# Tuning an antibody Fv against a DUF1876 domain-containing protein

The target, a DUF1876 domain-containing protein from Streptomycetaceae: MTHTSEWNADVFLVEDDDVTEAKVTLHTLNTALTGHGVAHRNPLDPQVPRIGDELATGRAFADLARQLIGTAQEDIDDNEELRRSAPPR

The starting Fv, numbered sequentially along each chain: VH: QVQLVQSGAEVKKPGASVKVSCKASGYTFLRLDIHWVRQAPGQRLEWMGWIRIVSRRTKYSQKFQGRVTITRDTSASTAYMELSSLRSEDTAVYYCAGHPYLHSGNFRLEYWGQGTLVTVSS VL: DIQMTQSPSTLSASVGDRVTITCRASQSIGKVLAWYQQKPGKAPKLLIYDASKLQSGVPSRFSGSGSGTEFTLTISSLQPDDFATYYCQQWLDNTLTFGQGTKVEIK

Computed backbone of the complex, before any changes:
Amino acid sequence: MTHTSEWNADVFLVEDDDVTEAKVTLHTLNTALTGHGVAHRNPLDPQVPRIGDELATGRAFADLARQLIGTAQEDIDDNEELRRSAPPR
Amino acid sequence: QVQLVQSGAEVKKPGASVKVSCKASGYTFLRLDIHWVRQAPGQRLEWMGWIRIVSRRTKYSQKFQGRVTITRDTSASTAYMELSSLRSEDTAVYYCAGHPYLHSGNFRLEYWGQGTLVTVSS
Amino acid sequence: DIQMTQSPSTLSASVGDRVTITCRASQSIGKVLAWYQQKPGKAPKLLIYDASKLQSGVPSRFSGSGSGTEFTLTISSLQPDDFATYYCQQWLDNTLTFGQGTKVEIK
């Protein structure tokens, strides 16, 4: 039997002077998590907004990935501790 | 039926601490997450933090970080919330609330204690 | 953090009326929203979770809808037992906040 689920992510960008901030919100079936990323432009570089957008967004997704992996590891550890400490009902 | 039974009302002076207990029955205590939520008179519900019983892992609301400590005693099937450096603004009804941690949508508060009135006055 | 704003603050209705309460989030929270009923002197009671799912033992006249930033709780035919204050609650990033409440008064 194959089970499928769909997760959606929203990316919100703010460009202000030489700083781009990105926020990614990942929506799962029953929860939502946010990742954040920031990019700073060297003032001596040309102003190319796409580069800041790409860097900030990439950093925001990396932050989210760390959170997801961390949550998965915690859940694994908690399930192992439960199995050692309490039998299934 | 899952039941959460809290300790009785308390009267404290400013600067003191209070420790409220929440005893669980009707479900395996180790399989619960326990949250603490308070409600000052006429005010909205305010989340203070939670504990995963099996692992002791906690998270606290930023507002209460540094003043709140949530613990548990598995042999007594009891969770505790201690709030330090009390002020008159901390006068409220304090609730424990819980849910099984293995369910998706973990932070829906299915089970509620009866509440504990903490009054802070000089 | 995420602010949850309910409207109206107070609502008067008669038995049998259809009642709708709105909750708005300061940013998108997907469907991570629950509704609670609280009567004076009592603990809150969970009604709806995941925006639209009815909690076991809750009468079917209660329903929820919405996603993102705007959510509604509907009571299809108000009963005398439904006089209470209703709260929404979100849990984005495993951090909970509640709305300020909507008091439903039976006229």

All structures and binding effects here come from computation rather than experiment.

## The heavy and light CDR loops

The first variant changes light Gly30 to Gln in CDR-L1, where the glycine backbone hydrogen-bonds to target His27. The edit is predicted to weaken binding relative to the starting design, which remains the running best. No reliable pose emerges, but a side chain may crowd this close backbone approach.

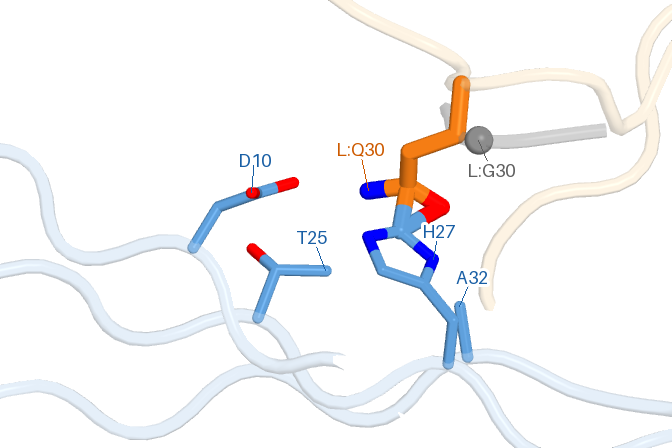
Light Gly30 to Gln near target Asp10, Thr25, His27 and Ala32, with the old residue gray, the new orange and the target blue. Here and below, any dashes link polar atoms that lie close in one sampled model; the discussion ignores those that don't recur across predictions.

Heavy Val54 to Asn alters a CDR-H2 residue that rests against Asp78, Glu81 and Leu82 on a target helix. Predicted affinity decreases. The new contacts are uncertain, though a polar amide probably suits target Leu82 less well than valine's methyl groups do.

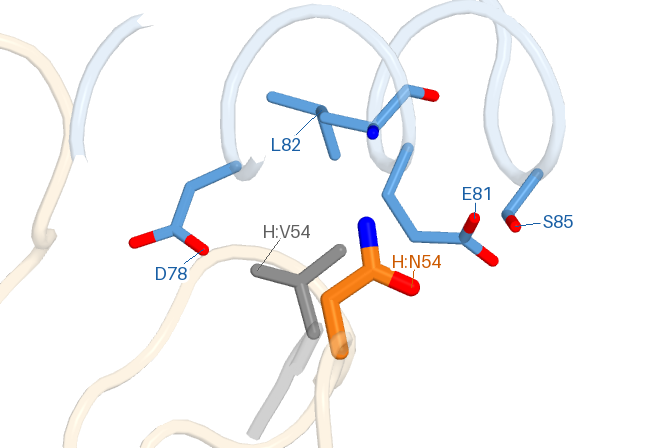
Heavy Val54 to Asn, overlaid on the earlier pose, near target Asp78, Glu81 and Leu82.

In CDR-H3, heavy Ser104 to Ile replaces a serine lying against Asn30 in a target loop. This variant is predicted to bind more weakly and cannot be placed with confidence. A bulky, branched side chain may fit poorly beside that loop.

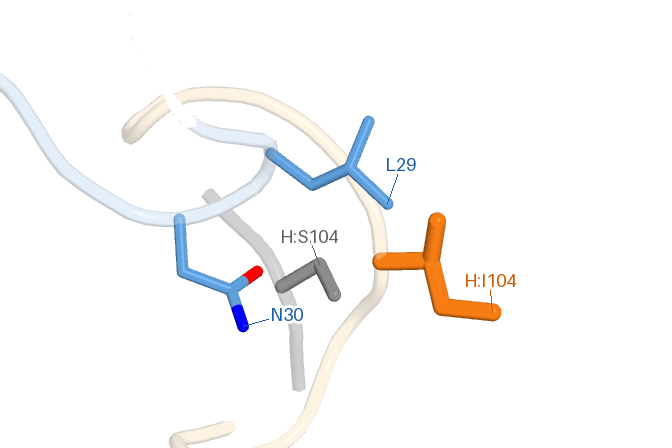
Heavy Ser104 to Ile beside target Leu29 and Asn30.

Heavy Arg31 to Asp reverses a charge in CDR-H1, where the arginine leans on target Leu82. The edit is predicted to be deleterious. With the geometry unresolved, one can only suspect that aspartate is too short to reach the leucine, or is repelled by the acidic helix.

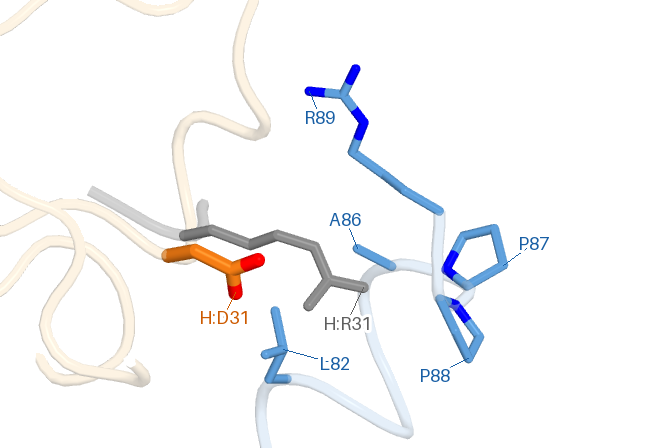
Heavy Arg31 to Asp, overlaid on the earlier pose, near target Leu82, Ala86 and Arg89.

Light Ile29 to Lys changes a CDR-L1 residue that only grazes target His27 and Ala32. It is predicted to impair binding, with no dependable pose. Such faint contacts do not explain the loss; perhaps the isoleucine supports its own loop, as hydrophobic residues here often do.

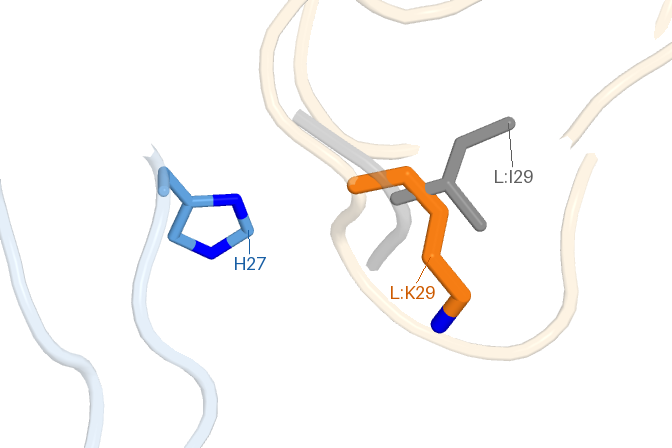
Light Ile29 to Lys, overlaid on the earlier pose, near target His27.

Next is light Asp93 to Leu in CDR-L3. The aspartate lies along a target strand, pairing backbone to backbone with Ala32, touching Leu33 and Thr34, and hydrogen-bonding to both the backbone and side chain of Thr34. Predicted affinity decreases, and the complex is poorly defined. Leucine's side chain cannot hydrogen-bond, which likely loosens the hold on this strand.

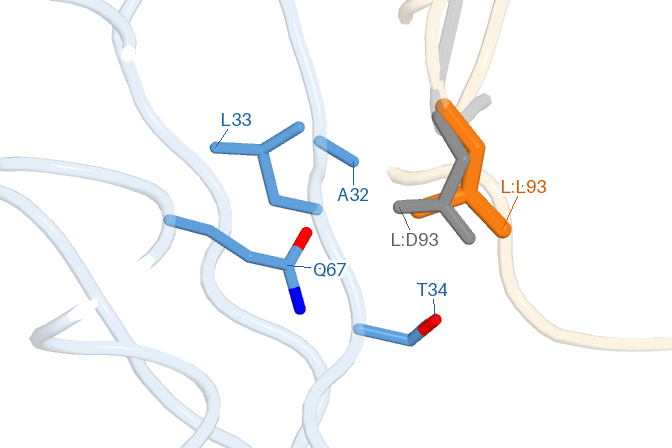
Light Asp93 to Leu, overlaid on the earlier pose, near target Ala32, Leu33 and Thr34.

Heavy Leu30 to Thr shortens a CDR-H1 side chain that sits against target Ser85 and Ala86. Binding is predicted to weaken. No trustworthy arrangement is found, but threonine plausibly offers too little nonpolar reach.

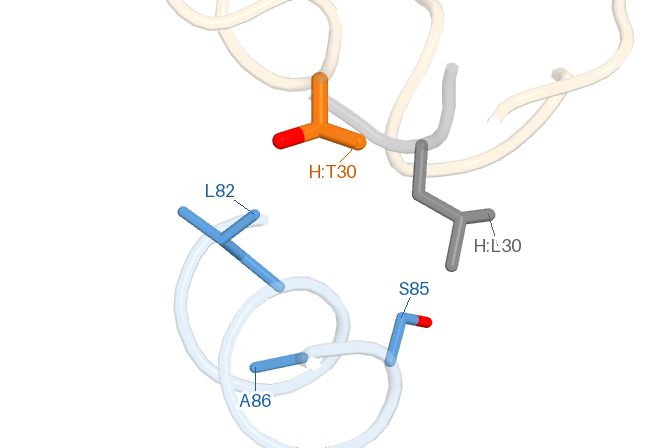
Heavy Leu30 to Thr near target Leu82, Ser85 and Ala86.

## CDR-L3 and its surrounding loops

One variant combines heavy Val54 to Arg, heavy Ser104 to Ile, light Ile29 to Tyr and light Trp91 to Tyr. On the target, the valine meets Asp78, Glu81 and Leu82, the serine touches Asn30, the isoleucine brushes His27 and Ala32, and the tryptophan hydrogen-bonds to the Asn30 backbone. The combination is predicted to impair binding and yields no clear pose. Heavy Ile104 is already unfavorable alone and may contribute, but the other edits cannot be judged separately.

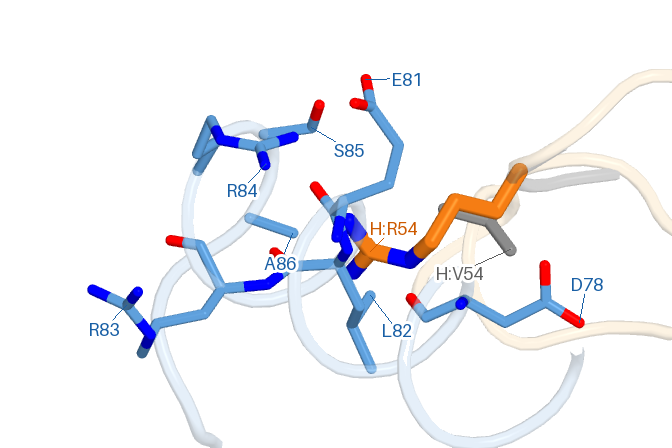
Heavy Val54 to Arg, overlaid on the earlier pose, near target Asp78, Glu81, Leu82 and Ser85.

Another brings together heavy Arg31 to Asp, heavy Ser104 to Thr, light Trp91 to Arg and light Leu92 to Glu. The old residues contact, respectively, target Leu82, Asn30, the Asn30 backbone, and Ala32 with Thr34. This set is predicted to be deleterious, and its placement is uncertain. Besides repeating the unfavorable heavy Asp31, it puts a charge where light Leu92 supplies nonpolar contact, which could add to the cost.

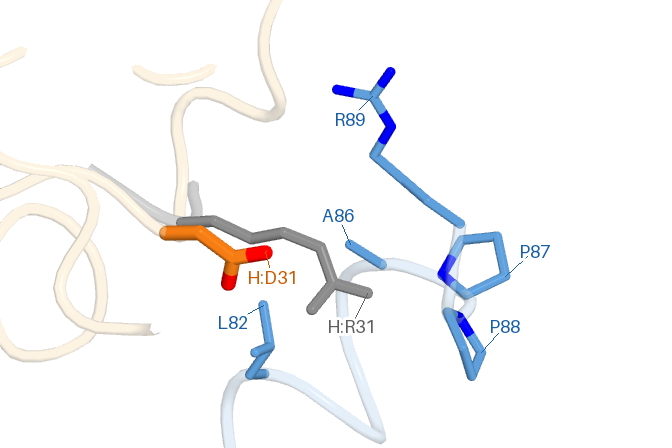
Heavy Arg31 to Asp from the combined variant, overlaid on the earlier pose, near target Leu82 and Ala86.

Heavy Leu30 to Thr and heavy Arg31 to Asp then join light Asp93 to Asn and light Leu96 to Thr. The original heavy pair covers target Leu82, Ser85 and Ala86, light Asp93 holds the target strand from Ala32 to Thr34, and light Leu96 makes no consistent contact. Predicted affinity decreases, with no settled binding mode. Both heavy edits are unfavorable individually, so this says little about whether asparagine could serve at light 93.

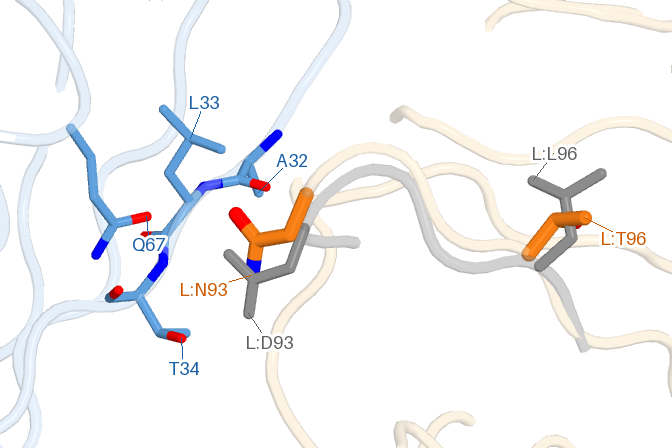
Light Asp93 to Asn and light Leu96 to Thr, overlaid on the earlier pose, with target Ala32, Leu33 and Thr34.

The next variant carries heavy Val54 to Asn, heavy Tyr101 to Trp, light Gly30 to Asp and light Asp93 to Glu. The tyrosine rests on target Asp78 and hydrogen-bonds to its backbone and to target Asn79. The valine contacts the same helix, the glycine target His27, and the aspartate target Ala32 through Thr34. The variant is predicted to bind more weakly, so the starting design is still the running best. Its contacts cannot be assigned, although heavy Asn54 and the loss of light Gly30 are reasonable suspects.

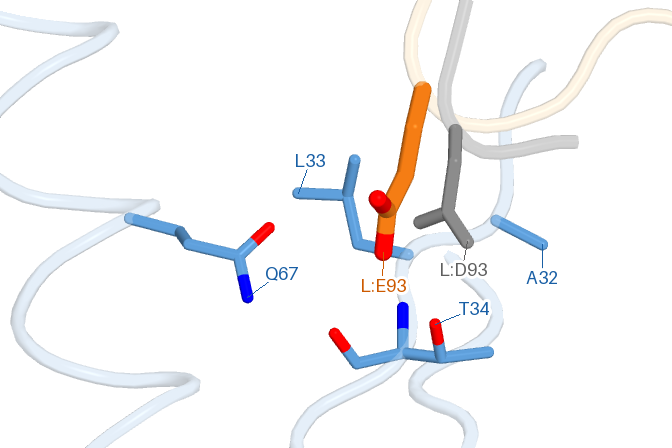
Light Asp93 to Glu, overlaid on the earlier pose, near target Ala32, Leu33 and Thr34.

## The target's acidic helix and Asn30 loop

Heavy Ser55 to Arg changes a CDR-H2 serine that hydrogen-bonds to target Asp78. The edit is predicted to strengthen binding, and this variant becomes the running best. The arginine forms salt bridges with target Glu74, Asp77 and Asp78 while lying against target Asp77, Asp78 and Glu81. Elsewhere, the light Trp91 backbone gains a hydrogen bond to target Thr31. Residues three or four apart share a face of a helix, so these carboxylates form one negative patch. The likely advantage is that a long, positive side chain can span a patch that serine meets only at one point.

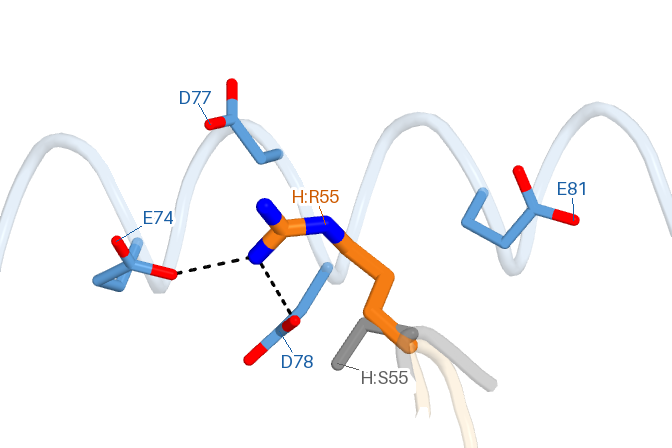
Heavy Ser55 to Arg with target Glu74, Asp77, Asp78 and Glu81.

On that background come heavy Tyr101 to Ile, heavy Ser104 to Gly, light Asp50 to Asn and light Trp91 to Gln. In the running best, the tyrosine touches target Asp78 and the serine target Leu29, while the aspartate, in CDR-L2, has no stable target partner. The tryptophan rests on target Thr31 and hydrogen-bonds to it and to the target Asn30 backbone. Together the edits are predicted to improve binding greatly, and all are carried forward.

Light Asn50 now hydrogen-bonds to the target Leu29 backbone, and light Gln91 to target Thr31. Heavy Ile101 merely brushes target Leu82, as heavy Gly104 does target Asn30. Unedited residues respond too: heavy Asn106 settles against target Asn30 and bonds to its backbone, and light Ser28 gains a hydrogen bond to target Asp10. Light Val32 loses its contact with target Ala32, and light Asn94 its bond to target Thr31. Smaller side chains may let the target loop seat better among polar partners, but no single edit can take the credit.

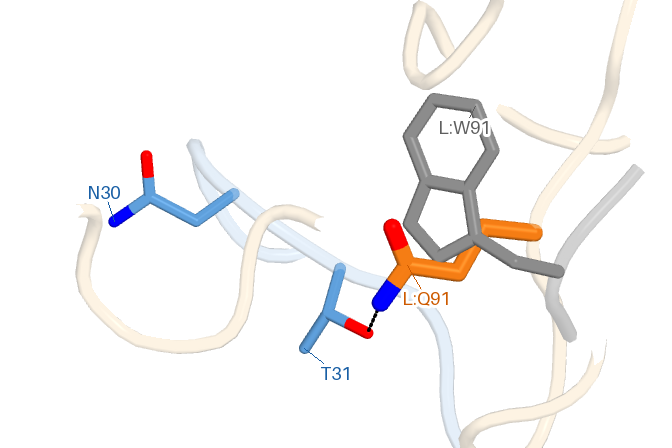
Light Trp91 to Gln beside target Asn30 and Thr31.

## CDR-H2 and the strand-facing light loops

The next combination is heavy Arg55 to His, heavy His103 to Gln, light Ser28 to Val and light Leu92 to Tyr. On the target, the arginine bridges Glu74, Asp77 and Asp78, the histidine skims Asn30, the serine bonds to Asp10, and the leucine covers Ala32 and Thr34. Predicted affinity decreases sharply against the running best, and the edits are dropped. No credible pose remains. Histidine is shorter than arginine and mostly neutral, and valine lacks a hydroxyl, so lost salt bridges and hydrogen bonding are plausible causes, though the effects cannot be separated.

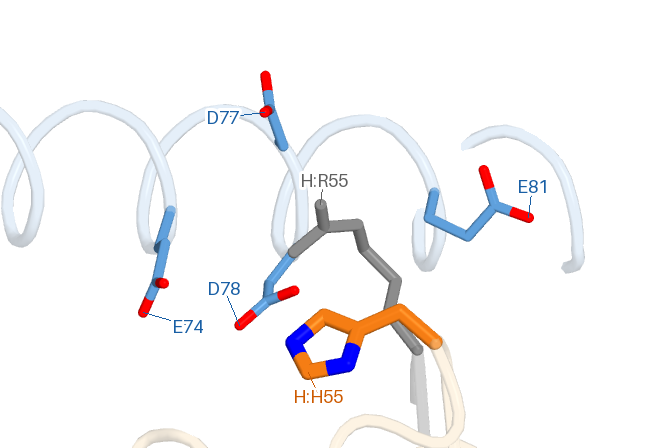
Heavy Arg55 to His with target Glu74, Asp77, Asp78 and Glu81.

Light Gly30 to Phe puts an aromatic ring where the glycine backbone hydrogen-bonds to target His27. This variant is predicted to bind far more weakly than the running best. The phenylalanine lies against that histidine, but the backbone bond disappears. Light Leu92 also loses its packing against target Thr34, and light Asp93 against target Leu33 and Thr34. The ring probably props the light chain away from the strands, which fits the unfavorable variants carrying Gln or Asp here.

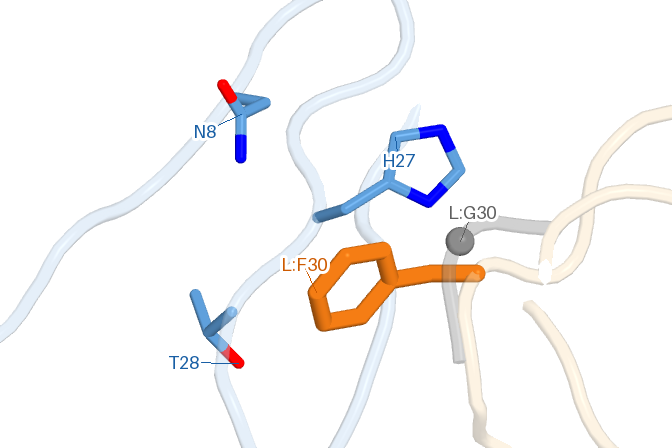
Light Gly30 to Phe near target Asn8, His27 and Thr28.

## The interface as a whole

The best design overall carries heavy Ser55 to Arg, Tyr101 to Ile and Ser104 to Gly, plus light Asp50 to Asn and Trp91 to Gln. It is predicted to bind far more tightly than the start, with moderate confidence in the modelled interface.

Its sequence: VH: QVQLVQSGAEVKKPGASVKVSCKASGYTFLRLDIHWVRQAPGQRLEWMGWIRIVRRRTKYSQKFQGRVTITRDTSASTAYMELSSLRSEDTAVYYCAGHPILHGGNFRLEYWGQGTLVTVSS VL: DIQMTQSPSTLSASVGDRVTITCRASQSIGKVLAWYQQKPGKAPKLLIYNASKLQSGVPSRFSGSGSGTEFTLTISSLQPDDFATYYCQQQLDNTLTFGQGTKVEIK

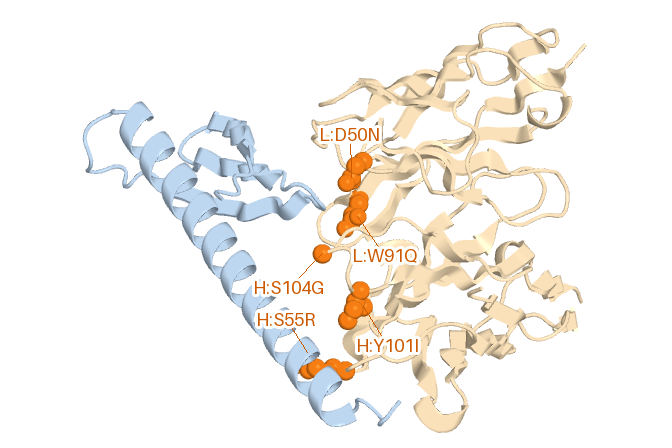
The final complex, with the target pale blue, the binder pale orange and side chains that differ from the start as orange spheres.

Along the target helix, the predictions favor long, positive side chains: heavy Arg52, Arg55 and Arg57 together engage target Glu74, Asp75, Asp77 and Asp78. Beside them, heavy Val54 and Arg31 provide packing for target Leu82.

At the target loop from Leu29 to Thr31, they favor neutral hydrogen-bonding amides (light Asn50, light Gln91 and heavy Asn106), with light Val32 adding nonpolar contact. Smaller residues at heavy 101 and 104, like the new light amides, are supported only as a group.

Along the target strands, they favor a close approach through light Gly30, nonpolar packing from light Leu92, and hydrogen bonds from light Gln27, Ser28 and Asp93.

The predictions argue against a side chain at light 30, lysine at light 29 or leucine at light 93. On the heavy chain, they disfavor isoleucine at 104, aspartate at 31, and small polar replacements for Leu30 or Val54.